# Designing a nanobody against ribonuclease HI

The target is ribonuclease HI from an unclassified Lactobacillus.

Target sequence: MQLYTDAATTPANHQSAAGILLVEAGKQHQFKQVLPPSDNHTAEFLAAIAGFKLILDTYGPNQAVFFFTDSQVVAESVSKAYSKSFSVELKTLLHLQDQCQVVITRWIPESENHGAHQLAQQGLHLKA

Starting nanobody, numbered sequentially rather than by an antibody scheme: QVQLVESGGGLVQAGGSLRLSCVVSGSVSNIFSIGWYRQAPGKQRELVAAIIVDVLISYVDSVKGRFTISKDNAKKTVYLQMNSLKPEDTADYFCNLELLSKSGGDVWGQGTQVTVSS

Computed backbone of the complex, before any changes:
Amino acid sequence: MQLYTDAATTPANHQSAAGILLVEAGKQHQFKQVLPPSDNHTAEFLAAIAGFKLILDTYGPNQAVFFFTDSQVVAESVSKAYSKSFSVELKTLLHLQDQCQVVITRWIPESENHGAHQLAQQGLHLKA
Amino acid sequence: QVQLVESGGGLVQAGGSLRLSCVVSGSVSNIFSIGWYRQAPGKQRELVAAIIVDVLISYVDSVKGRFTISKDNAKKTVYLQMNSLKPEDTADYFCNLELLSKSGGDVWGQGTQVTVSS
């Protein structure tokens, strides 16, 4: 299955939301998730965490996942299994990924992540 | 159907402590986070503290080092220990459970008032 995540953060008050697009058996499943107020890099990690938790809760362990993110920090941290600034977020993400059968993490440009981006923007408007 | 019931609010002098409790009843799946928000008169509701995917803990900067969020899974209860309380902590405190859903969903408690006198 394919997982696309993105985050949106409002600069003024750090309101944050995640957009999650899951492609499974040729069908798109779209999710929006309000996140705790976060800087943009933290919000990208939380969006990825939400995406993998959704997969594990819905489909169970041992899934094969192609994970796409436009966050260079997330993609590089996963590739190196190391982050100086985001070690707790990365550890949490890797723990969720380890419950999958296999995860291939790939960086993509923002222009190729439009679906998750739109969902993240919509998520910013879920607050009353 | 899920219900959240807060308790533990009240009147306390500055420098004092309170412990808020939130009891979760019912069955729920796809929980992303559970935590506490607060709303002071004339202000927007803001996050105070959250437990995300059972492991990540987040606090708003103004409460770091003073407030501690925790949970007891056996009792289905989430706690907010509030120490070194200040008048600016005066607000209605709400328990919130955020769900992963296609439309974005959450569950709110009715709130508990915390008043901190100087």

Every structure and every verdict on binding here is computed, not measured.

Variant 1. The CDR3 change p.Glu98Val is expected to enhance affinity. The binder's glutamate hydrogen-bonds to target Gln33, whereas valine only grazes Gln33 and Val34. However, the backbone of binder Leu99 now bonds to that glutamine, and binder Phe32 gains contact with target Leu46 and Ile49. Removing a charge that is costly to bury may let the surfaces settle together. This becomes the running best.

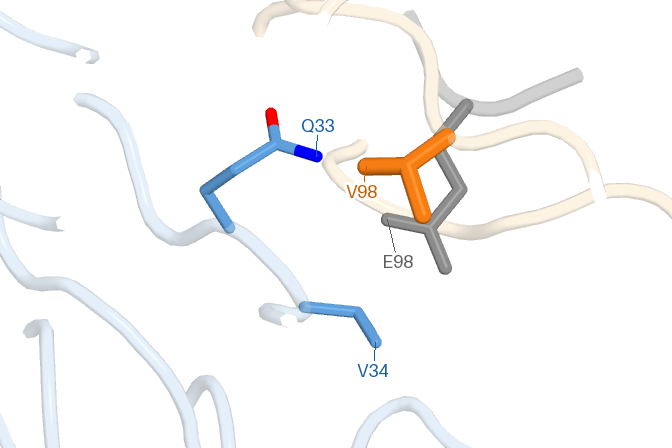
The p.Glu98Val change, with the old side chain in gray, the new one in orange, and target Gln33 and Val34 in blue. The close-ups each come from a single predicted structure, whose polar contacts are dashed; the text goes by what most predictions agree on, which may be fewer bonds.

Variant 2. Combining p.Phe32Val/p.Leu56Ser/p.Ser101Met gives a far poorer predicted binder. No reliable bound arrangement emerges, so the new contacts are unknown. In the running best, Phe32 in CDR1 lies against target Leu35, Pro36, Leu46, Ile49 and Ala50, Leu56 in CDR2 meets target Val88 and Glu89, and the Ser101 backbone in CDR3 bonds to target Gln33. Shrinking the hydrophobic side chains plausibly removes important packing, though no single change can be blamed.

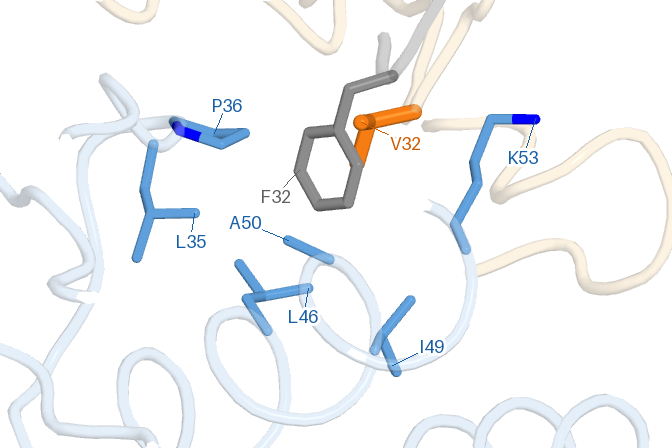
The p.Phe32Val change, with target Leu35, Pro36, Leu46, Ile49, Ala50 and Lys53.

Variant 3. On its own, p.Leu56Met is predicted to be beneficial. Methionine keeps this CDR2 position's contacts with target Val88 and Glu89 and also reaches Leu46. Its longer, flexible, unbranched side chain seems better suited to spanning these helical parts of the target. The change is carried forward alongside Val98.

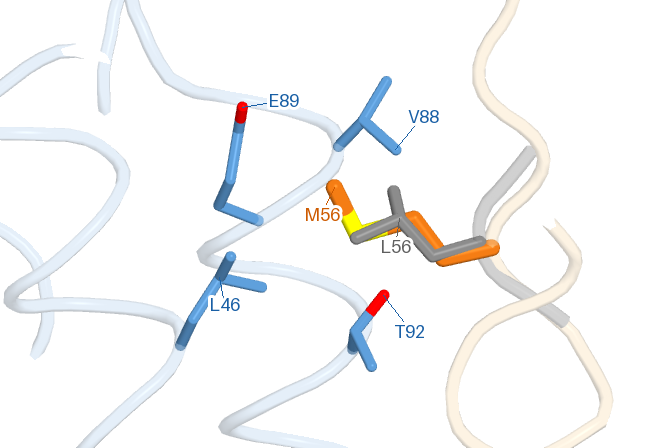
The p.Leu56Met change beside target Leu46, Val88, Glu89 and Thr92.

Variant 4. In CDR3, p.Ser101Tyr/p.Gly104Arg/p.Gly105Gln is expected to reduce affinity sharply. Binder Gly104 makes backbone hydrogen bonds to Gln33 and Val34 on a target strand, while arginine rests against target Leu126 instead. The binder's Tyr101 makes only glancing contact, and Gln105 has no lasting partner. Binder Asp106 gains target Ala128, but Phe32 loses target Leu46 and Ile49, and Met56 loses target Val88. The loop may need glycine's flexibility to follow the strand, although the changes cannot be separated.

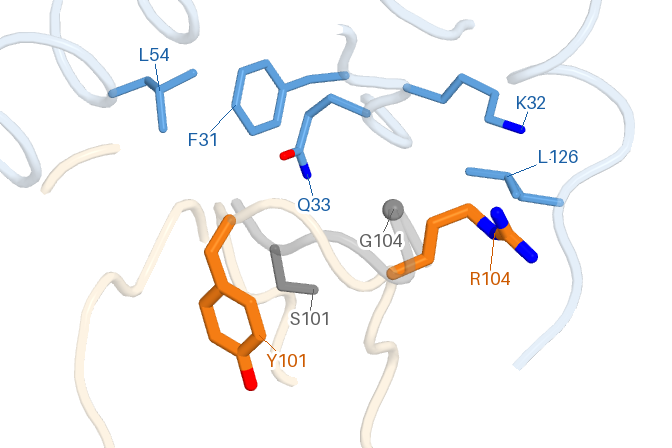
The p.Ser101Tyr and p.Gly104Arg changes, with target Phe31, Lys32, Gln33, Leu54 and Leu126.

Variant 5. With p.Met56Leu/p.Lys102Arg/p.Asp106Glu, the nanobody is a poorer predicted binder. In CDR3, Arg102 hydrogen-bonds to target His29 and leans on Phe31, where lysine had no stable contact, and Glu106 sits more firmly against target Val34. Binder Gly104 trades its bonds to target Gln33 and Val34 for a bond to Lys32. Meanwhile, binder position 56 loses target Leu46, and Phe32 loses target Ile49. Undoing the favorable methionine probably contributes, and the added contacts do not compensate.

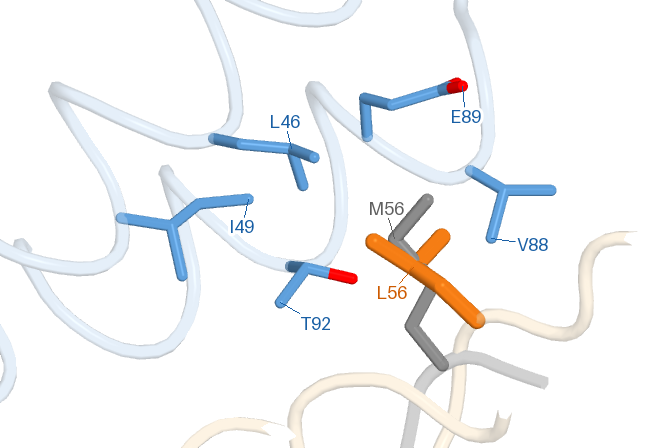
The p.Met56Leu change among target Leu46, Ile49, Val88, Glu89 and Thr92.

Variant 6. Shortening a CDR3 side chain with p.Leu100Val is predicted to be deleterious. Leucine contacts target Gln33, Lys53 and Leu54, and valine no longer reaches Lys53. The backbone bonds from binder Leu99 and Gly104 to the target strand also disappear, though binder Val98 and Asp106 gain contact with target Val34. Leucine's length may let the loop touch the helix while staying aligned with the strand.

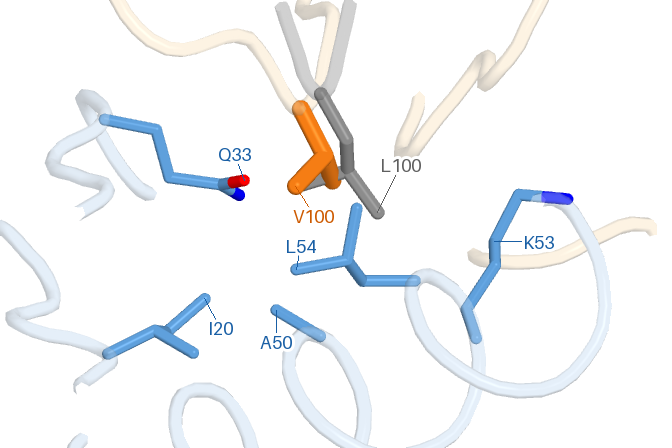
The p.Leu100Val change, with target Ile20, Gln33, Ala50, Lys53 and Leu54.

Variant 7. Farther along CDR3, p.Asp106Thr is predicted to be neutral. Aspartate only brushes target Val34, Lys127 and Ala128, while threonine settles against Val34. Binder Gly104 gains a backbone bond to target Lys32 but gives up those to Gln33 and Val34, and binder Asn30 loses target Asp57. The gains and losses appear to cancel, and the running best stands.

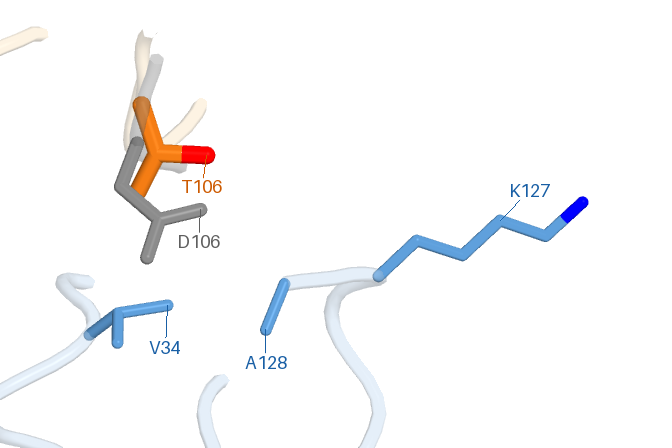
The p.Asp106Thr change near target Val34, Lys127 and Ala128.

Variant 8. The CDR1 change p.Ile31Tyr is expected to reduce affinity. Both side chains merely skim target Lys53, so direct contacts do not explain the result. Elsewhere, target Gln33 loses its contact with binder Leu100 and its hydrogen bond with Gly104. The larger ring may disturb CDR3 indirectly.

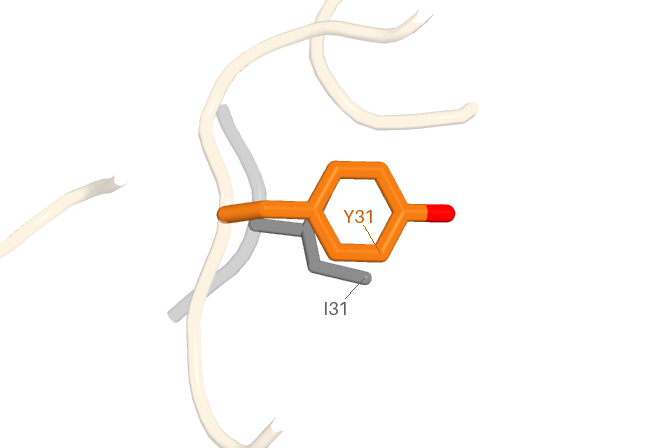
The p.Ile31Tyr change, with no target residue close enough to be drawn.

Variant 9. A far poorer predicted binder results from p.Val53Asn/p.Gly104Leu/p.Gly105Leu. In CDR2, Asn53 keeps valine's contact with target Ile49 but loses Lys53. Neither new leucine engages the target consistently, and the backbone bonds of binder Gly104 are gone. The nanobody shifts, separating its Phe32 from target Pro36 and Leu46, and its Tyr37 from target Pro37. As in variant 4, bulk in place of the glycines is a likely cause, though the polar asparagine could also matter.

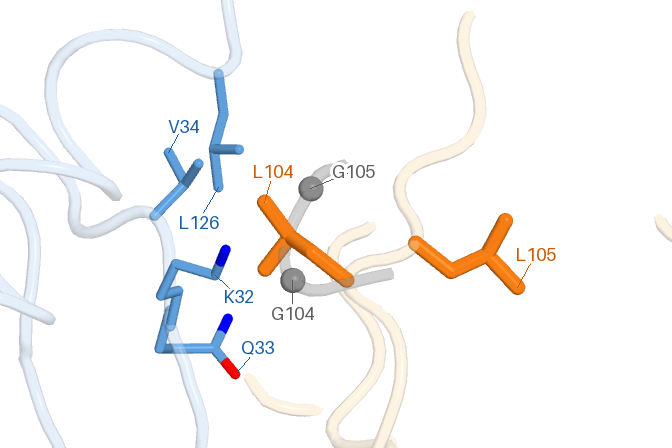
The p.Gly104Leu and p.Gly105Leu changes, with target Lys32, Gln33, Val34 and Leu126.

Variant 10. Enlarging a CDR2 side chain with p.Ile52Trp is predicted to be strongly deleterious. Tryptophan touches the same target residues as isoleucine, Pro36 and Leu46, so its size brings no new partner. Binder Met56 loses target Leu46, and Gly104 loses its bonds to the target strand. The rigid ring probably acts as a wedge in a space that isoleucine already fills.

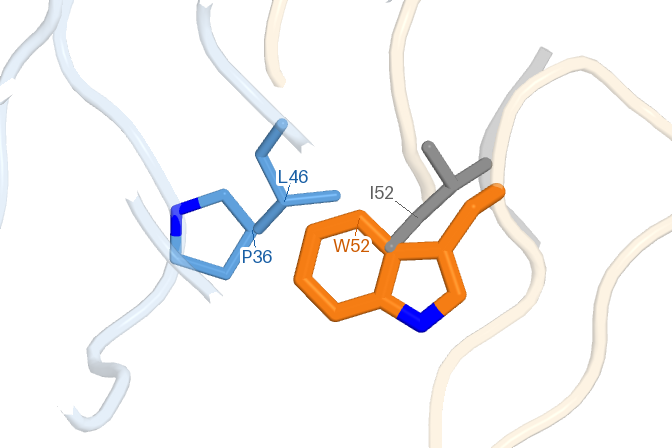
The p.Ile52Trp change beside target Pro36 and Leu46.

Variant 11. The CDR3 change p.Gly105Pro makes a poorer predicted binder. Glycine lightly touches target Gln33, Val34 and Leu126, while proline holds no steady contact. The neighboring Gly104 loses its bonds to target Gln33 and Val34, and binder Phe32 loses target Leu46. Proline restricts backbone angles, so it may bend the loop out of line with the strand.

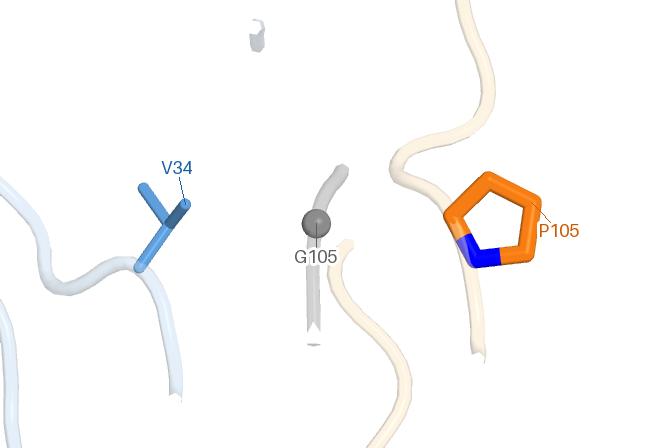
The p.Gly105Pro change near target Val34.

Variant 12. With p.Asp106Val, expected affinity stays about the same. Valine turns aspartate's faint contacts with target Val34 and Ala128 into closer packing, and binder Trp108 hydrogen-bonds to the backbone of target Ala128. Binder Gly104 again swaps its bonds to target Gln33 and Val34 for a bond to Lys32. As with threonine, this looks like an even trade, and Asp106 stays.

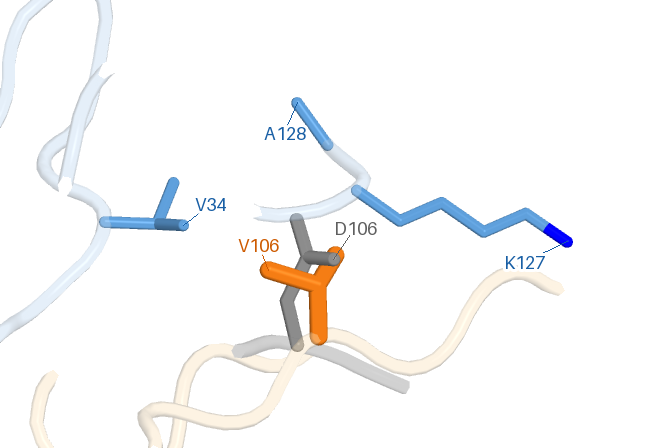
The p.Asp106Val change, with target Val34, Lys127 and Ala128.

Variant 13. Together, p.Val55Ile/p.Val98Gln/p.Ser103Asn are expected to enhance affinity. In CDR2, Ile55 presses against target Thr92 and His95, where valine scarcely reached Thr92. In CDR3, Gln98 goes beyond valine's light touch to contact target Val34, Leu35 and Pro36 and hydrogen-bond to the Leu35 backbone. Binder Asn103, like serine, makes only marginal contact. The backbones of binder Lys102 and Gly104 now pair with that of target Lys32, though Gly104 loses its bond to target Gln33. Glutamine offers the original glutamate's reach without its charge, which may suit this site, but no change can take sole credit. All three enter the running best.

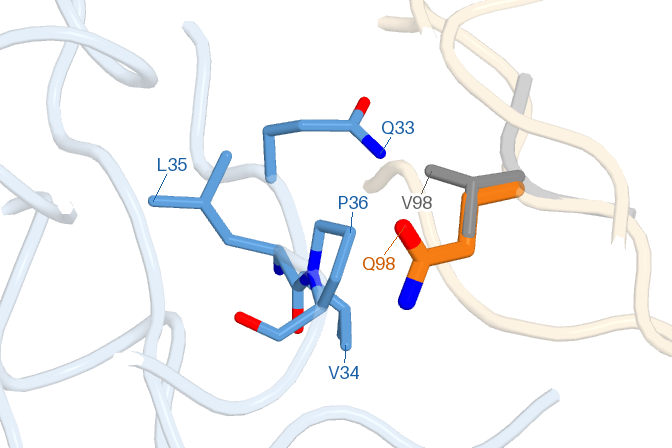
The p.Val98Gln change alongside target Gln33, Val34, Leu35 and Pro36.

Variant 14. Tested alone, p.Lys102Arg is predicted to be neutral. Arginine keeps lysine's contact with target Phe31 and its backbone bond to Lys32, and adds a hydrogen bond to His29. That bond may do little more than replace bonds to water. Lysine is retained.

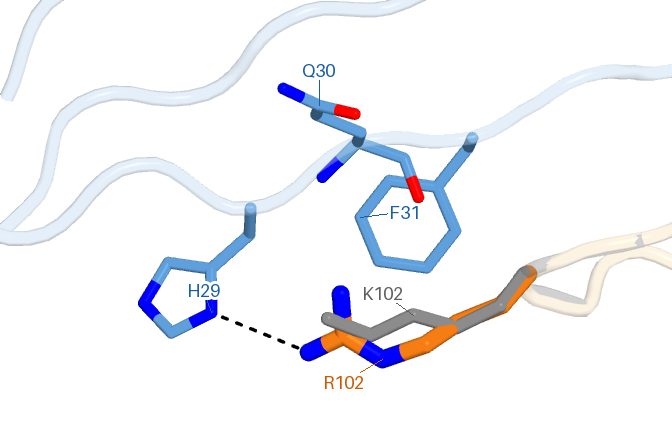
The p.Lys102Arg change beside target His29, Gln30 and Phe31.

Variant 15. The change p.Leu100Tyr is expected to reduce affinity greatly. Binder Leu100 nestles among target Gln33, Ala50, Lys53 and Leu54, but tyrosine keeps only Lys53 and Leu54. Backbone bonds from binder Leu99 to target Gln33 and from binder Gly104 to target Val34 are lost. Taken with variant 6, this suggests a site sized for leucine, with valine too short and tyrosine too bulky.

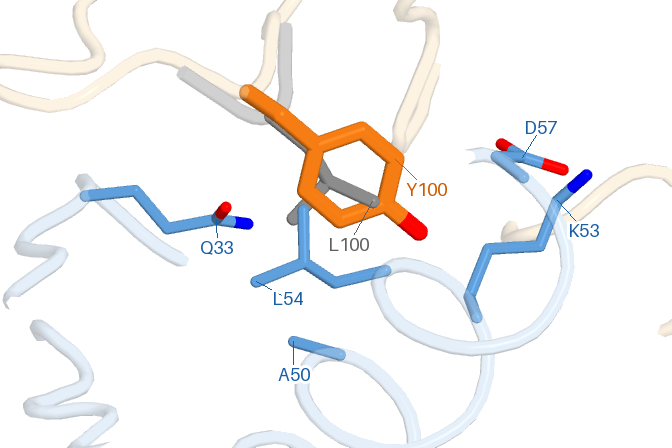
The p.Leu100Tyr change among target Gln33, Ala50, Lys53, Leu54 and Asp57.

Variant 16. In CDR1, p.Ser33His is predicted to be highly deleterious. Serine hardly touches target Pro36, while histidine lies against it. At the same time, binder Gln98 loses that proline, and Gly104 loses its backbone bond to target Val34. The ring seems to win its contact by crowding its neighbors.

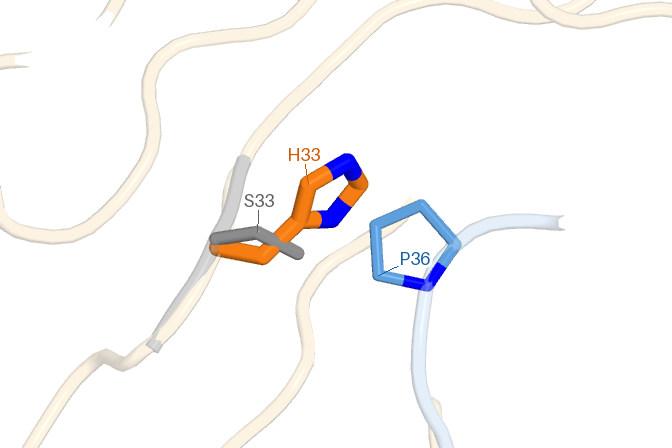
The binder's p.Ser33His change next to target Pro36.

Variant 17. The CDR3 change p.Leu99Ile yields a better predicted binder. Either residue bonds to target Gln33 through its backbone, so the differences lie elsewhere. Binder Asn103 now hydrogen-bonds to target Lys32 and rests on Leu126, and binder Gly104 regains its bond to target Gln33, although Gln98 loses target Pro36. Isoleucine branches close to the backbone and favors extended conformations, which may help align the loop with the strand. The change is kept.

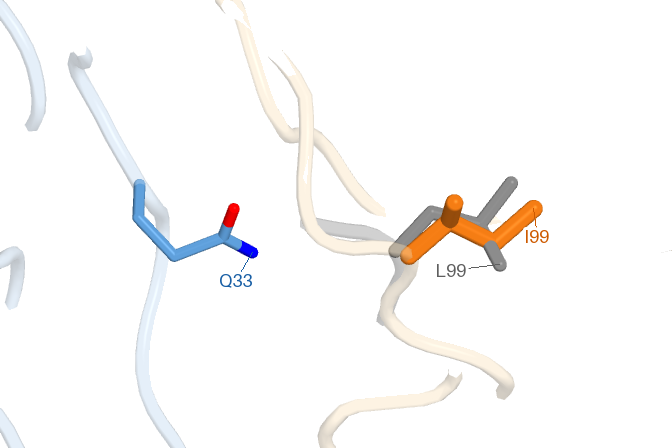
The p.Leu99Ile change beside target Gln33.

Variant 17 is the overall best. It carries p.Val55Ile/p.Leu56Met/p.Glu98Gln/p.Leu99Ile/p.Ser103Asn relative to the start and is a far better predicted binder, with a confidently modelled interface.

Final sequence: QVQLVESGGGLVQAGGSLRLSCVVSGSVSNIFSIGWYRQAPGKQRELVAAIIVDIMISYVDSVKGRFTISKDNAKKTVYLQMNSLKPEDTADYFCNLQILSKNGGDVWGQGTQVTVSS

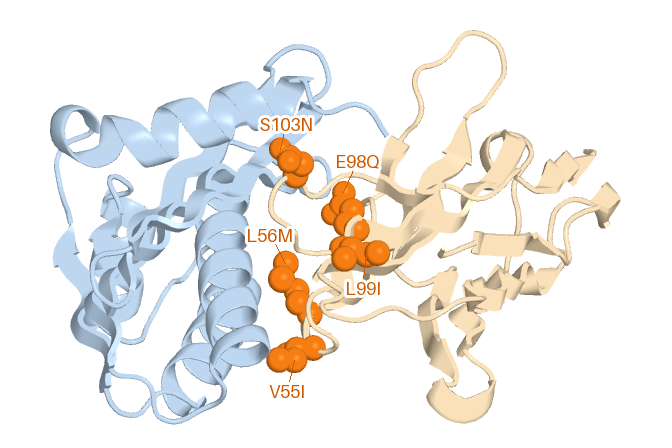
The whole final complex, with the target in pale blue, the binder in pale orange and the side chains that differ from the start as orange spheres.

Against this target, the predictions favor closely fitted hydrophobic side chains on the helices and the adjoining loop. Binder Phe32 covers the patch formed by target Leu35, Pro36, Leu46, Ile49 and Ala50, supported by the binder's compact Ile52 and Val53. Flexible Met56 links target Leu46 to Val88 and Glu89, Ile55 reaches target Thr92 and His95, and Leu100 fits between strand and helix.

They also favor a CDR3 whose backbone hydrogen-bonds along target Lys32, Gln33 and Val34. That arrangement does best with an uncharged residue at binder position 98, isoleucine at 99 and glycines at 104 and 105. Gln98, Ile55 and Asn103 are supported only as a group. Binder position 102 accepts lysine or arginine, and 106 accepts aspartate, threonine or valine, with no clear predicted difference.

The changes to avoid are bulky rings at binder positions 31, 33, 52 and 100, a shorter side chain at 100 and proline at 105. Combined changes also argue against shrinking Phe32 or replacing the glycines with large residues. A new side-chain contact is seldom predicted to help when it costs the backbone pairing with the target strand.